The target is the phosphopantetheine-binding protein from Cyanophyceae, or possibly one domain of it.

Target sequence: MSDTNQAKLFEILATVAETDVGKVSSEIDLTALGLSSIDVTEVMFEIEEEFLVEFPDQEDITKRFDGLKTVNDLLTIVNTLIAEKEGG

Starting nanobody (VHH), numbered sequentially along the chain: EVQLVESGGGLVQAGESLRLSCAASGSVSDIKFAGWYRQPPGKQREGVAAILYHDSTFYAESVKGRFAISKANAKNTVYLQMNSLRPEDTAVYYCKVITSSGSYWGQGTQVTVSS

In silico complex, binder last:
């Protein structure tokens, strides 16, 4: 389950960053993929559509998740939101 | 189906302003995401500004404080107010809109800023 979700997330990131999915790893900063704040906003929207979840406001992200800097930060948030949707 | 019509581009002098419009027509319900993107000559397309369904706005650092994105939901139109234009703002500007029926791109409008 999580491997499939990670693969979908990596494809969204690669598509918006216009790069090869093989350059995406959990440790890398979103800015190192060339993703500006506009690009990250588009990634978040695409994630909401793919997984049928809703991101909290940016202030709540900082409060709940220690911010959003790396691909792993994003993956952690997404997995949490999916788990909450599924009854968690 | 949704069609996007961009307008407001043109040739201006550095320091002047332009307002771009992106009117969505056809089977438009609600605009969930709208963004303005630009492709400078010989470069890759880059994001400029975005507005979400909650009216939260986001800007590239290079245009922050100079550009303002807005929308008029009743008109299904997205705007980009561009103030204090610089020669490096020269690009084809594209509107992207995402609705419940899909994502759509405009054909682009040329903005040229001379020094």
């Amino acid at each position: 389950m999580s491997d499939t979700n990670q693969a979908k997330l990596f494809e969204i990131l690669a598509t918006v960053a216009e790069t090869d999915v093989g350059k995406v790893s959990s440790e890398i900063d979103l800015t190192a993929l060339g993703l500006s704040s506009i690009d990250v906003t588009e990634v978040m929207f695409e994630i909401e559509e793919e997984f049928l979840v809703e991101f909290p406001d940016q202030e709540d992200i900082t409060k709940r998740f220690d911010g959003l800097k790396t691909v792993n930060d994003l993956l952690t948030i997404v997995n949490t939101l999916i788990a909450e949707k599924e009854g968690g | 189906e949704v069609q996007l019509v961009e307008s407001g581009g043109g040739l201006v002098q550095a320091g002047e302003s332009l307002r771009l419009s992106c009117a969505a027509s056809g089977s438009v319900s609600d605009i969930k995401f709208a963004g303005w993107y630009r492709q400078p000559p010989g470069k890759q397309r880059e994001g400029v500004a975005a507005i979400l369904y909650h009216d939260s706005t986001f800007y590239a650092e290079s245009v922050k404080g100079r550009f303002a994105i807005s929308k008029a939901n009743a008109k299904n139109t997205v705007y980009l107010q561009m103030n204090s234009l610089r020669p490096e703002d020269t690009a084809v500007y594209y509107c992207k809109v995402i609705t419940s029926s899909g994502s759509y791109w405009g054909q682009g409008t040329q903005v040229t800023v001379s020094s």

All structures and binding outcomes described here are computed, and none has been measured.

## Step 1: Position 50

With p.Ala50Gln in the binder's CDR2, predicted affinity increases. Alanine only rests against target Ile38, whereas glutamine keeps that contact and adds a hydrogen bond to the Ile38 backbone, a plausible source of the gain. The pose also shifts. In the binder's framework, Tyr37 now lies against target Glu42 and Arg45 forms a salt bridge with target Glu18, while binder Phe33 loses touch with target Thr41. This variant becomes the current lead.

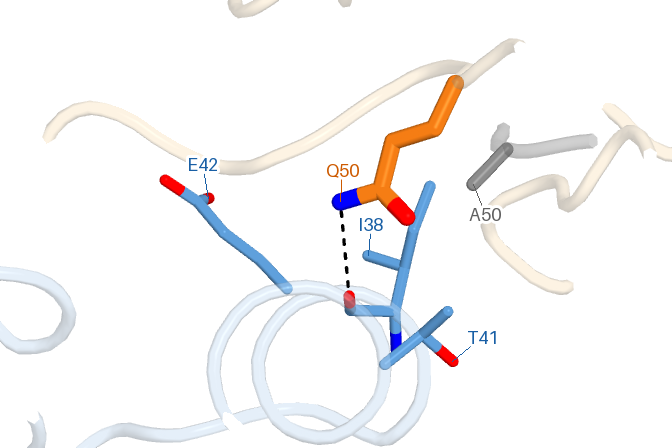
The p.Ala50Gln substitution near target Ile38, Thr41 and Glu42, with the old side chain in gray, the new one in orange and target residues in blue. Dashes in these pictures mark polar contacts in a single prediction; the text goes by what most predictions agree on, which may be fewer bonds.

## Step 2: Positions 32 and 33

The CDR1 pair p.Lys32Met/p.Phe33Tyr gives a much poorer predicted binder. In the current lead, Lys32 lies against target Phe45 and forms a salt bridge with target Glu49, while Phe33 contacts target Glu42 and Phe45. Methionine lacks the charge for that bridge, and tyrosine adds a hydroxyl that needs room and a partner. The variant cannot be placed reliably, and the two effects cannot be separated.

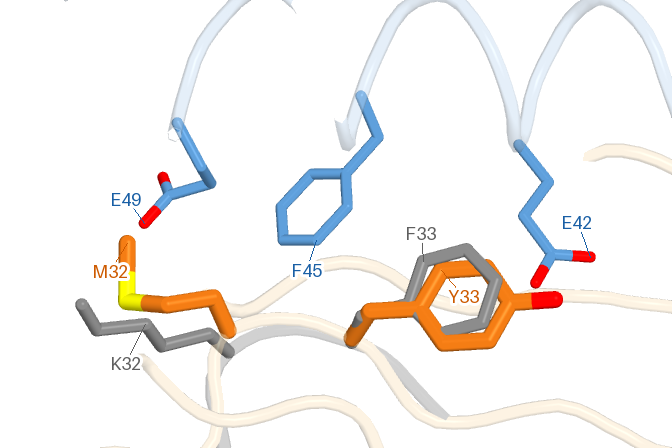
The p.Lys32Met/p.Phe33Tyr variant laid onto the earlier pose, with target Glu42, Phe45 and Glu49.

## Step 3: Positions 33 and 59

The modelled interaction gets far weaker with p.Phe33Leu/p.Tyr59Asp, and the binding geometry becomes uncertain. Leucine removes the flat ring that meets target Glu42 and Phe45. In CDR2, Tyr59 only grazes target Ile38, but aspartate brings negative charge toward an acidic protein. Either change could be responsible.

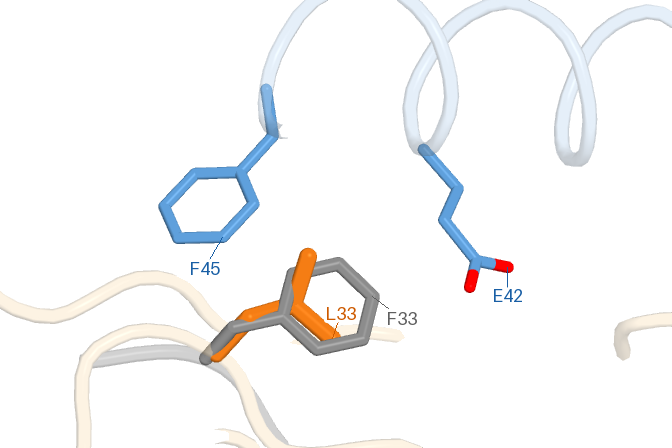
The p.Phe33Leu substitution laid onto the earlier pose, with target Glu42 and Phe45.

## Step 4: Positions 58 and 103

A nanobody carrying p.Phe58Val/p.Ser103Pro is expected to be a weaker binder. The ring of Phe58 in CDR2 rests on target Thr41, which the shorter valine may not reach. Ser103 in CDR3 makes only slight contact with target Glu46, but proline could distort the loop's backbone. With two changes and no dependable pose, both explanations remain tentative.

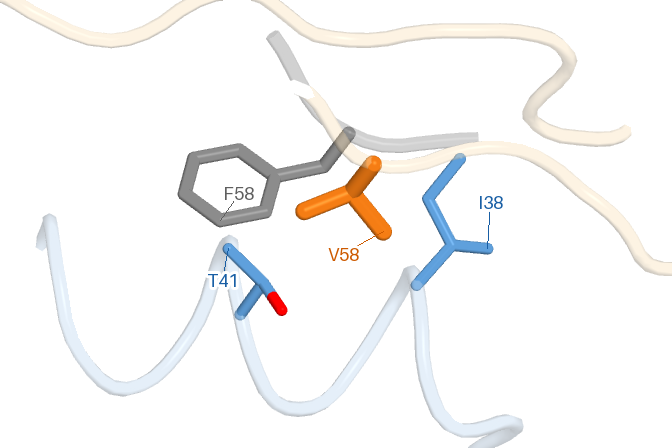
The p.Phe58Val substitution, with target Ile38 and Thr41.

## Step 5: Position 33

Predicted affinity decreases with p.Phe33His. Histidine keeps an aromatic ring, but one that is smaller and more polar, and so perhaps less suited to lying against target Phe45 and the aliphatic part of Glu42. The model is too uncertain to show what replaces those contacts.

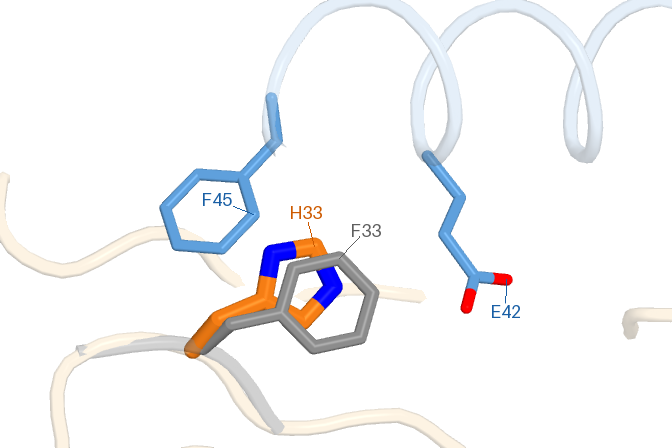
The p.Phe33His variant laid onto the earlier pose, with target Glu42 and Phe45.

## Step 6: Positions 52 and 103

The combination p.Leu52Asn/p.Ser103Asp is a poorer predicted binder. Leu52 in CDR2 touches target Phe45, and asparagine offers that ring less nonpolar surface. Aspartate at binder position 103 would put a carboxylate close to that of target Glu46, inviting repulsion. No trustworthy pose emerges, and neither substitution can be singled out.

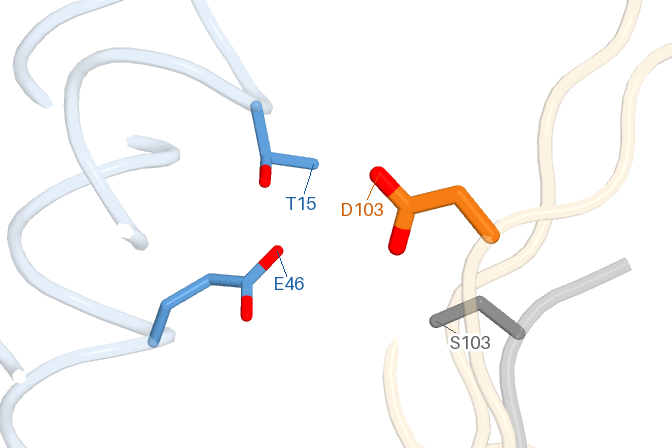
The p.Ser103Asp substitution, with target Thr15 and Glu46.

## Step 7: Position 103

With p.Ser103Arg, the modelled interaction gets stronger. Where serine hardly reaches target Glu46, the long, positively charged arginine forms a salt bridge with it. Charge complementarity is the likely reason, and it fits the setback with the aspartate-containing pair. Arg103 joins Gln50 in the current lead.

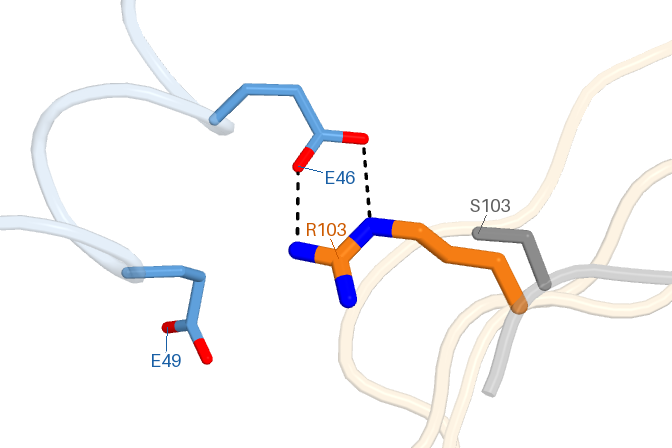
The p.Ser103Arg substitution, with target Glu46 and Glu49.

## Step 8: Position 59

Predicted affinity is essentially unchanged by p.Tyr59Phe. Both rings merely brush target Ile38, so the tyrosine hydroxyl appears to contribute little at this edge of the interface. The current lead keeps Tyr59.

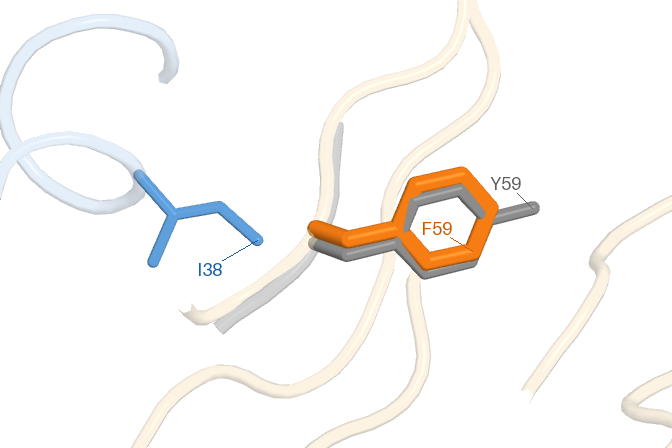
The p.Tyr59Phe substitution, with target Ile38.

## Step 9: Position 98

The CDR3 substitution p.Ile98Leu makes a far poorer predicted binder. Ile98 sits against target Phe45, and leucine has the same size and similar hydrophobicity but branches one carbon farther from the backbone. That may spoil a close fit or alter the loop's conformation, although the variant has no reliable pose to confirm either.

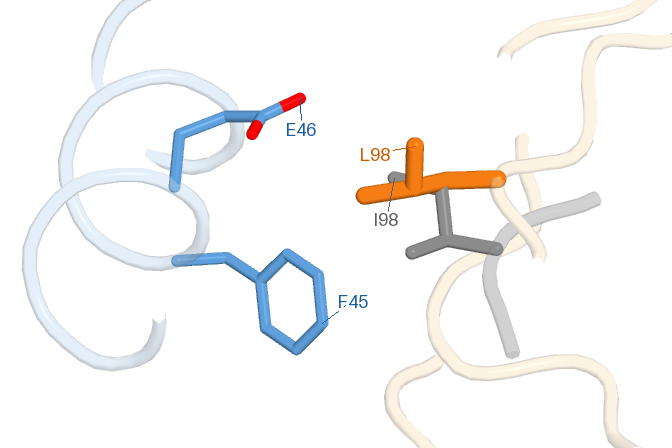
The p.Ile98Leu substitution, with target Phe45 and Glu46.

## Step 10: Position 32

After p.Lys32His, the nanobody is expected to be a weaker binder. Histidine preserves the contact with target Phe45 but loses the salt bridge to target Glu49, being shorter than lysine and mostly uncharged at neutral pH. The result suggests that the charge matters here, and methionine in step 2 lacks it too.

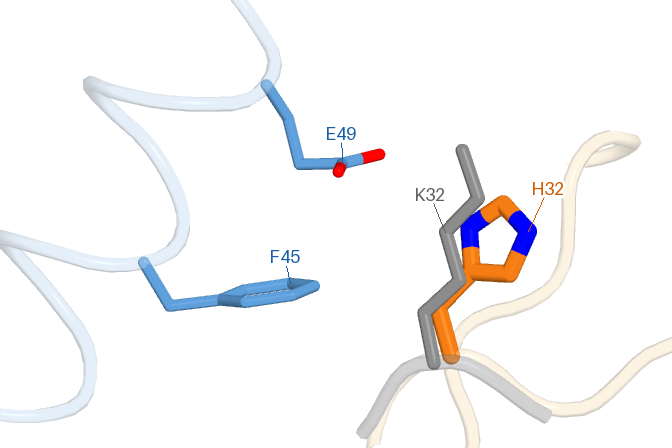
The p.Lys32His substitution, with target Phe45 and Glu49.

## Step 11: Position 50

The reversion p.Gln50Ala weakens the modelled interaction. The hydrogen bond to the backbone of target Ile38 disappears, and alanine scarcely touches that residue. Binder Tyr37, Leu52 and Lys96 gain packing against target Ile38, Phe45 and Glu42, respectively, but this does not make up the loss. Glutamine is thus favored both with and without Arg103, and it stays.

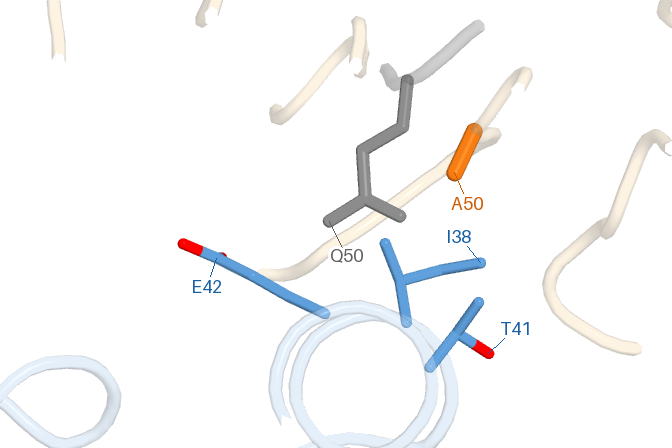
The p.Gln50Ala substitution, with target Ile38, Thr41 and Glu42.

## Step 12: Position 98

Predicted affinity decreases sharply with p.Ile98Met, and the model no longer settles on a clear pose. Methionine is hydrophobic but unbranched and flexible. Together with the leucine result, this suggests that the contact with target Phe45 depends on isoleucine's compact, β-branched shape as well as its nonpolar character.

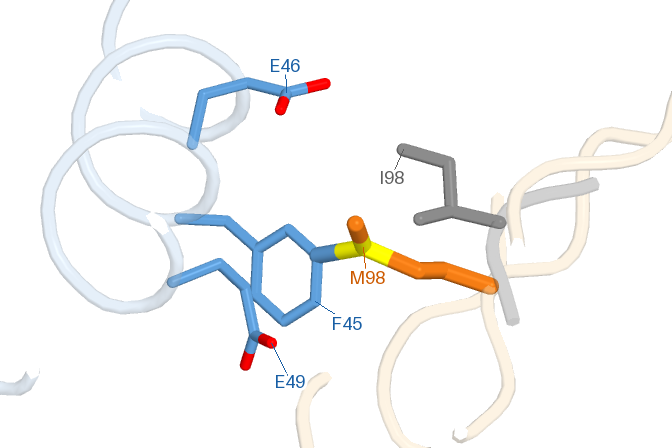
The p.Ile98Met substitution, with target Phe45, Glu46 and Glu49.

## Step 13: Position 33

The p.Phe33Asp variant is expected to be a much weaker binder. It gives up the ring that contacts target Phe45 and Glu42, and would place a negative charge beside that glutamate. Lost packing and repulsion are both plausible, but the variant's position on the target is unresolved.

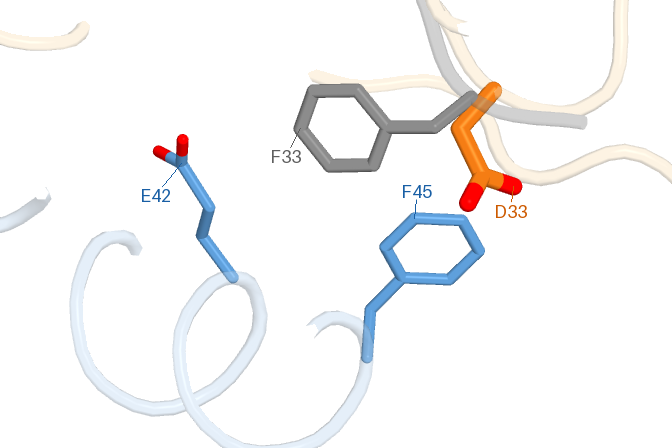
The p.Phe33Asp variant laid onto the earlier pose, with target Glu42 and Phe45.

## Step 14: Position 33

On its own, p.Phe33Leu makes the modelled interaction far weaker, again without a credible pose. Leucine is nonpolar but cannot present a flat face to target Glu42 and Phe45. This substitution could therefore account for the loss in step 3, leaving the effect of p.Tyr59Asp unknown.

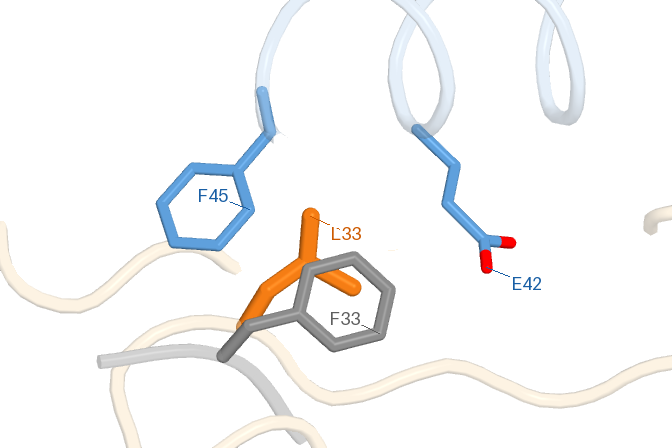
The p.Phe33Leu substitution, with target Glu42 and Phe45.

## Step 15: Position 33

With p.Phe33Trp, predicted affinity decreases steeply. The indole is aromatic but may be too bulky for the space beside target Glu42 and Phe45, though the uncertain pose cannot establish a clash. Since smaller, larger and more polar replacements all fare worse, the site appears to select for both the size and the nonpolar ring of phenylalanine.

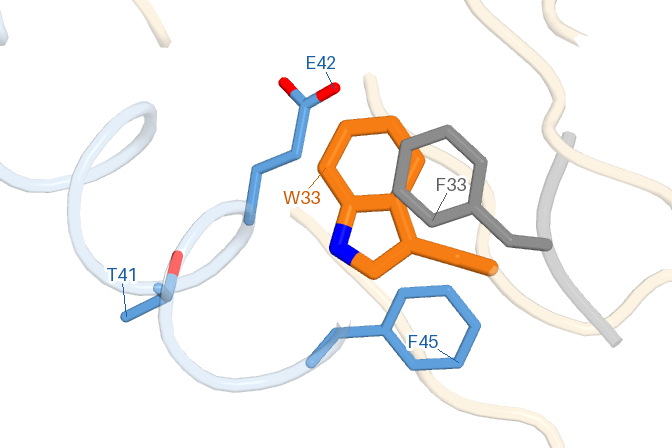
The p.Phe33Trp substitution, with target Thr41, Glu42 and Phe45.

## Step 16: Positions 52 and 58

The CDR2 pair p.Leu52Arg/p.Phe58His yields a better predicted binder. Leu52 makes only marginal contact with target Phe45 in the current lead, whereas arginine lies against that ring and hydrogen-bonds to the backbone of target Thr41. His58 retains the contact of Phe58 with Thr41 and also reaches target Ile38. Binder Gln50 gains a hydrogen bond to Thr41 as well. This fuller network probably underlies the improvement, but the credit cannot be divided between the substitutions. Both are carried forward.

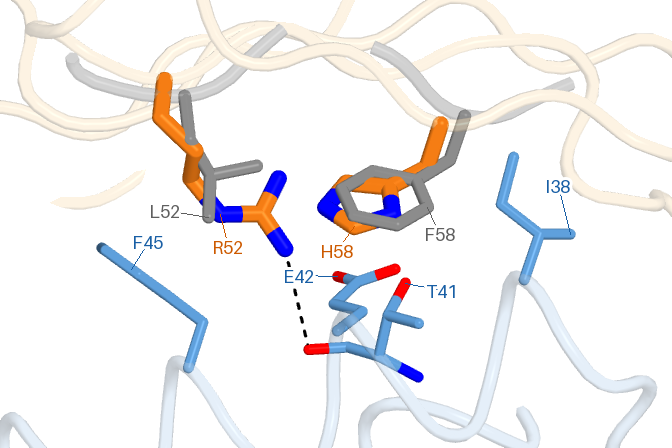
The p.Leu52Arg/p.Phe58His substitutions, with target Ile38, Thr41, Glu42 and Phe45.

## The resulting design

The best design overall carries p.Ala50Gln/p.Leu52Arg/p.Phe58His/p.Ser103Arg. It is expected to be a much stronger binder than the starting nanobody, although its interface is predicted with only moderate confidence.

Final sequence: EVQLVESGGGLVQAGESLRLSCAASGSVSDIKFAGWYRQPPGKQREGVAQIRYHDSTHYAESVKGRFAISKANAKNTVYLQMNSLRPEDTAVYYCKVITSSGRYWGQGTQVTVSS

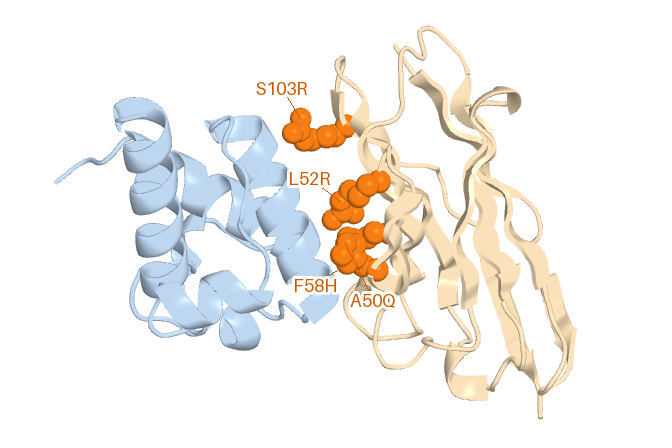
The whole final complex, with the target in pale blue, the binder in pale orange and the side chains that differ from the start as orange spheres.

## What the target wants from a binder

The site is a largely helical surface where target Ile38 and Phe45 lie among glutamates. Around Phe45, the predictions favor precisely shaped nonpolar side chains: phenylalanine at binder position 33 and isoleucine at 98.

For the glutamates, they favor long, positively charged partners. Binder Lys32 pairs with target Glu49 and Arg103 with Glu46, each supported by a single substitution. Binder Lys96 pairs with target Glu42 and Arg45 with the loop residue Glu18, while binder Tyr37 packs against and hydrogen-bonds to Glu42, but these three positions are untested.

Near target Ile38 and Thr41, the favored side chains combine packing with hydrogen bonds, including bonds to the backbone. Binder Gln50 does both, as does Arg52, which is supported only in combination with a histidine ring at 58. Binder position 59 accepts tyrosine or phenylalanine.

The predictions argue against even conservative replacement of binder Phe33 or Ile98, against removing the charge at 32, and against returning position 50 to alanine. They also disfavor acidic side chains facing the target's glutamates, clearly at binder position 33 and more tentatively at 103.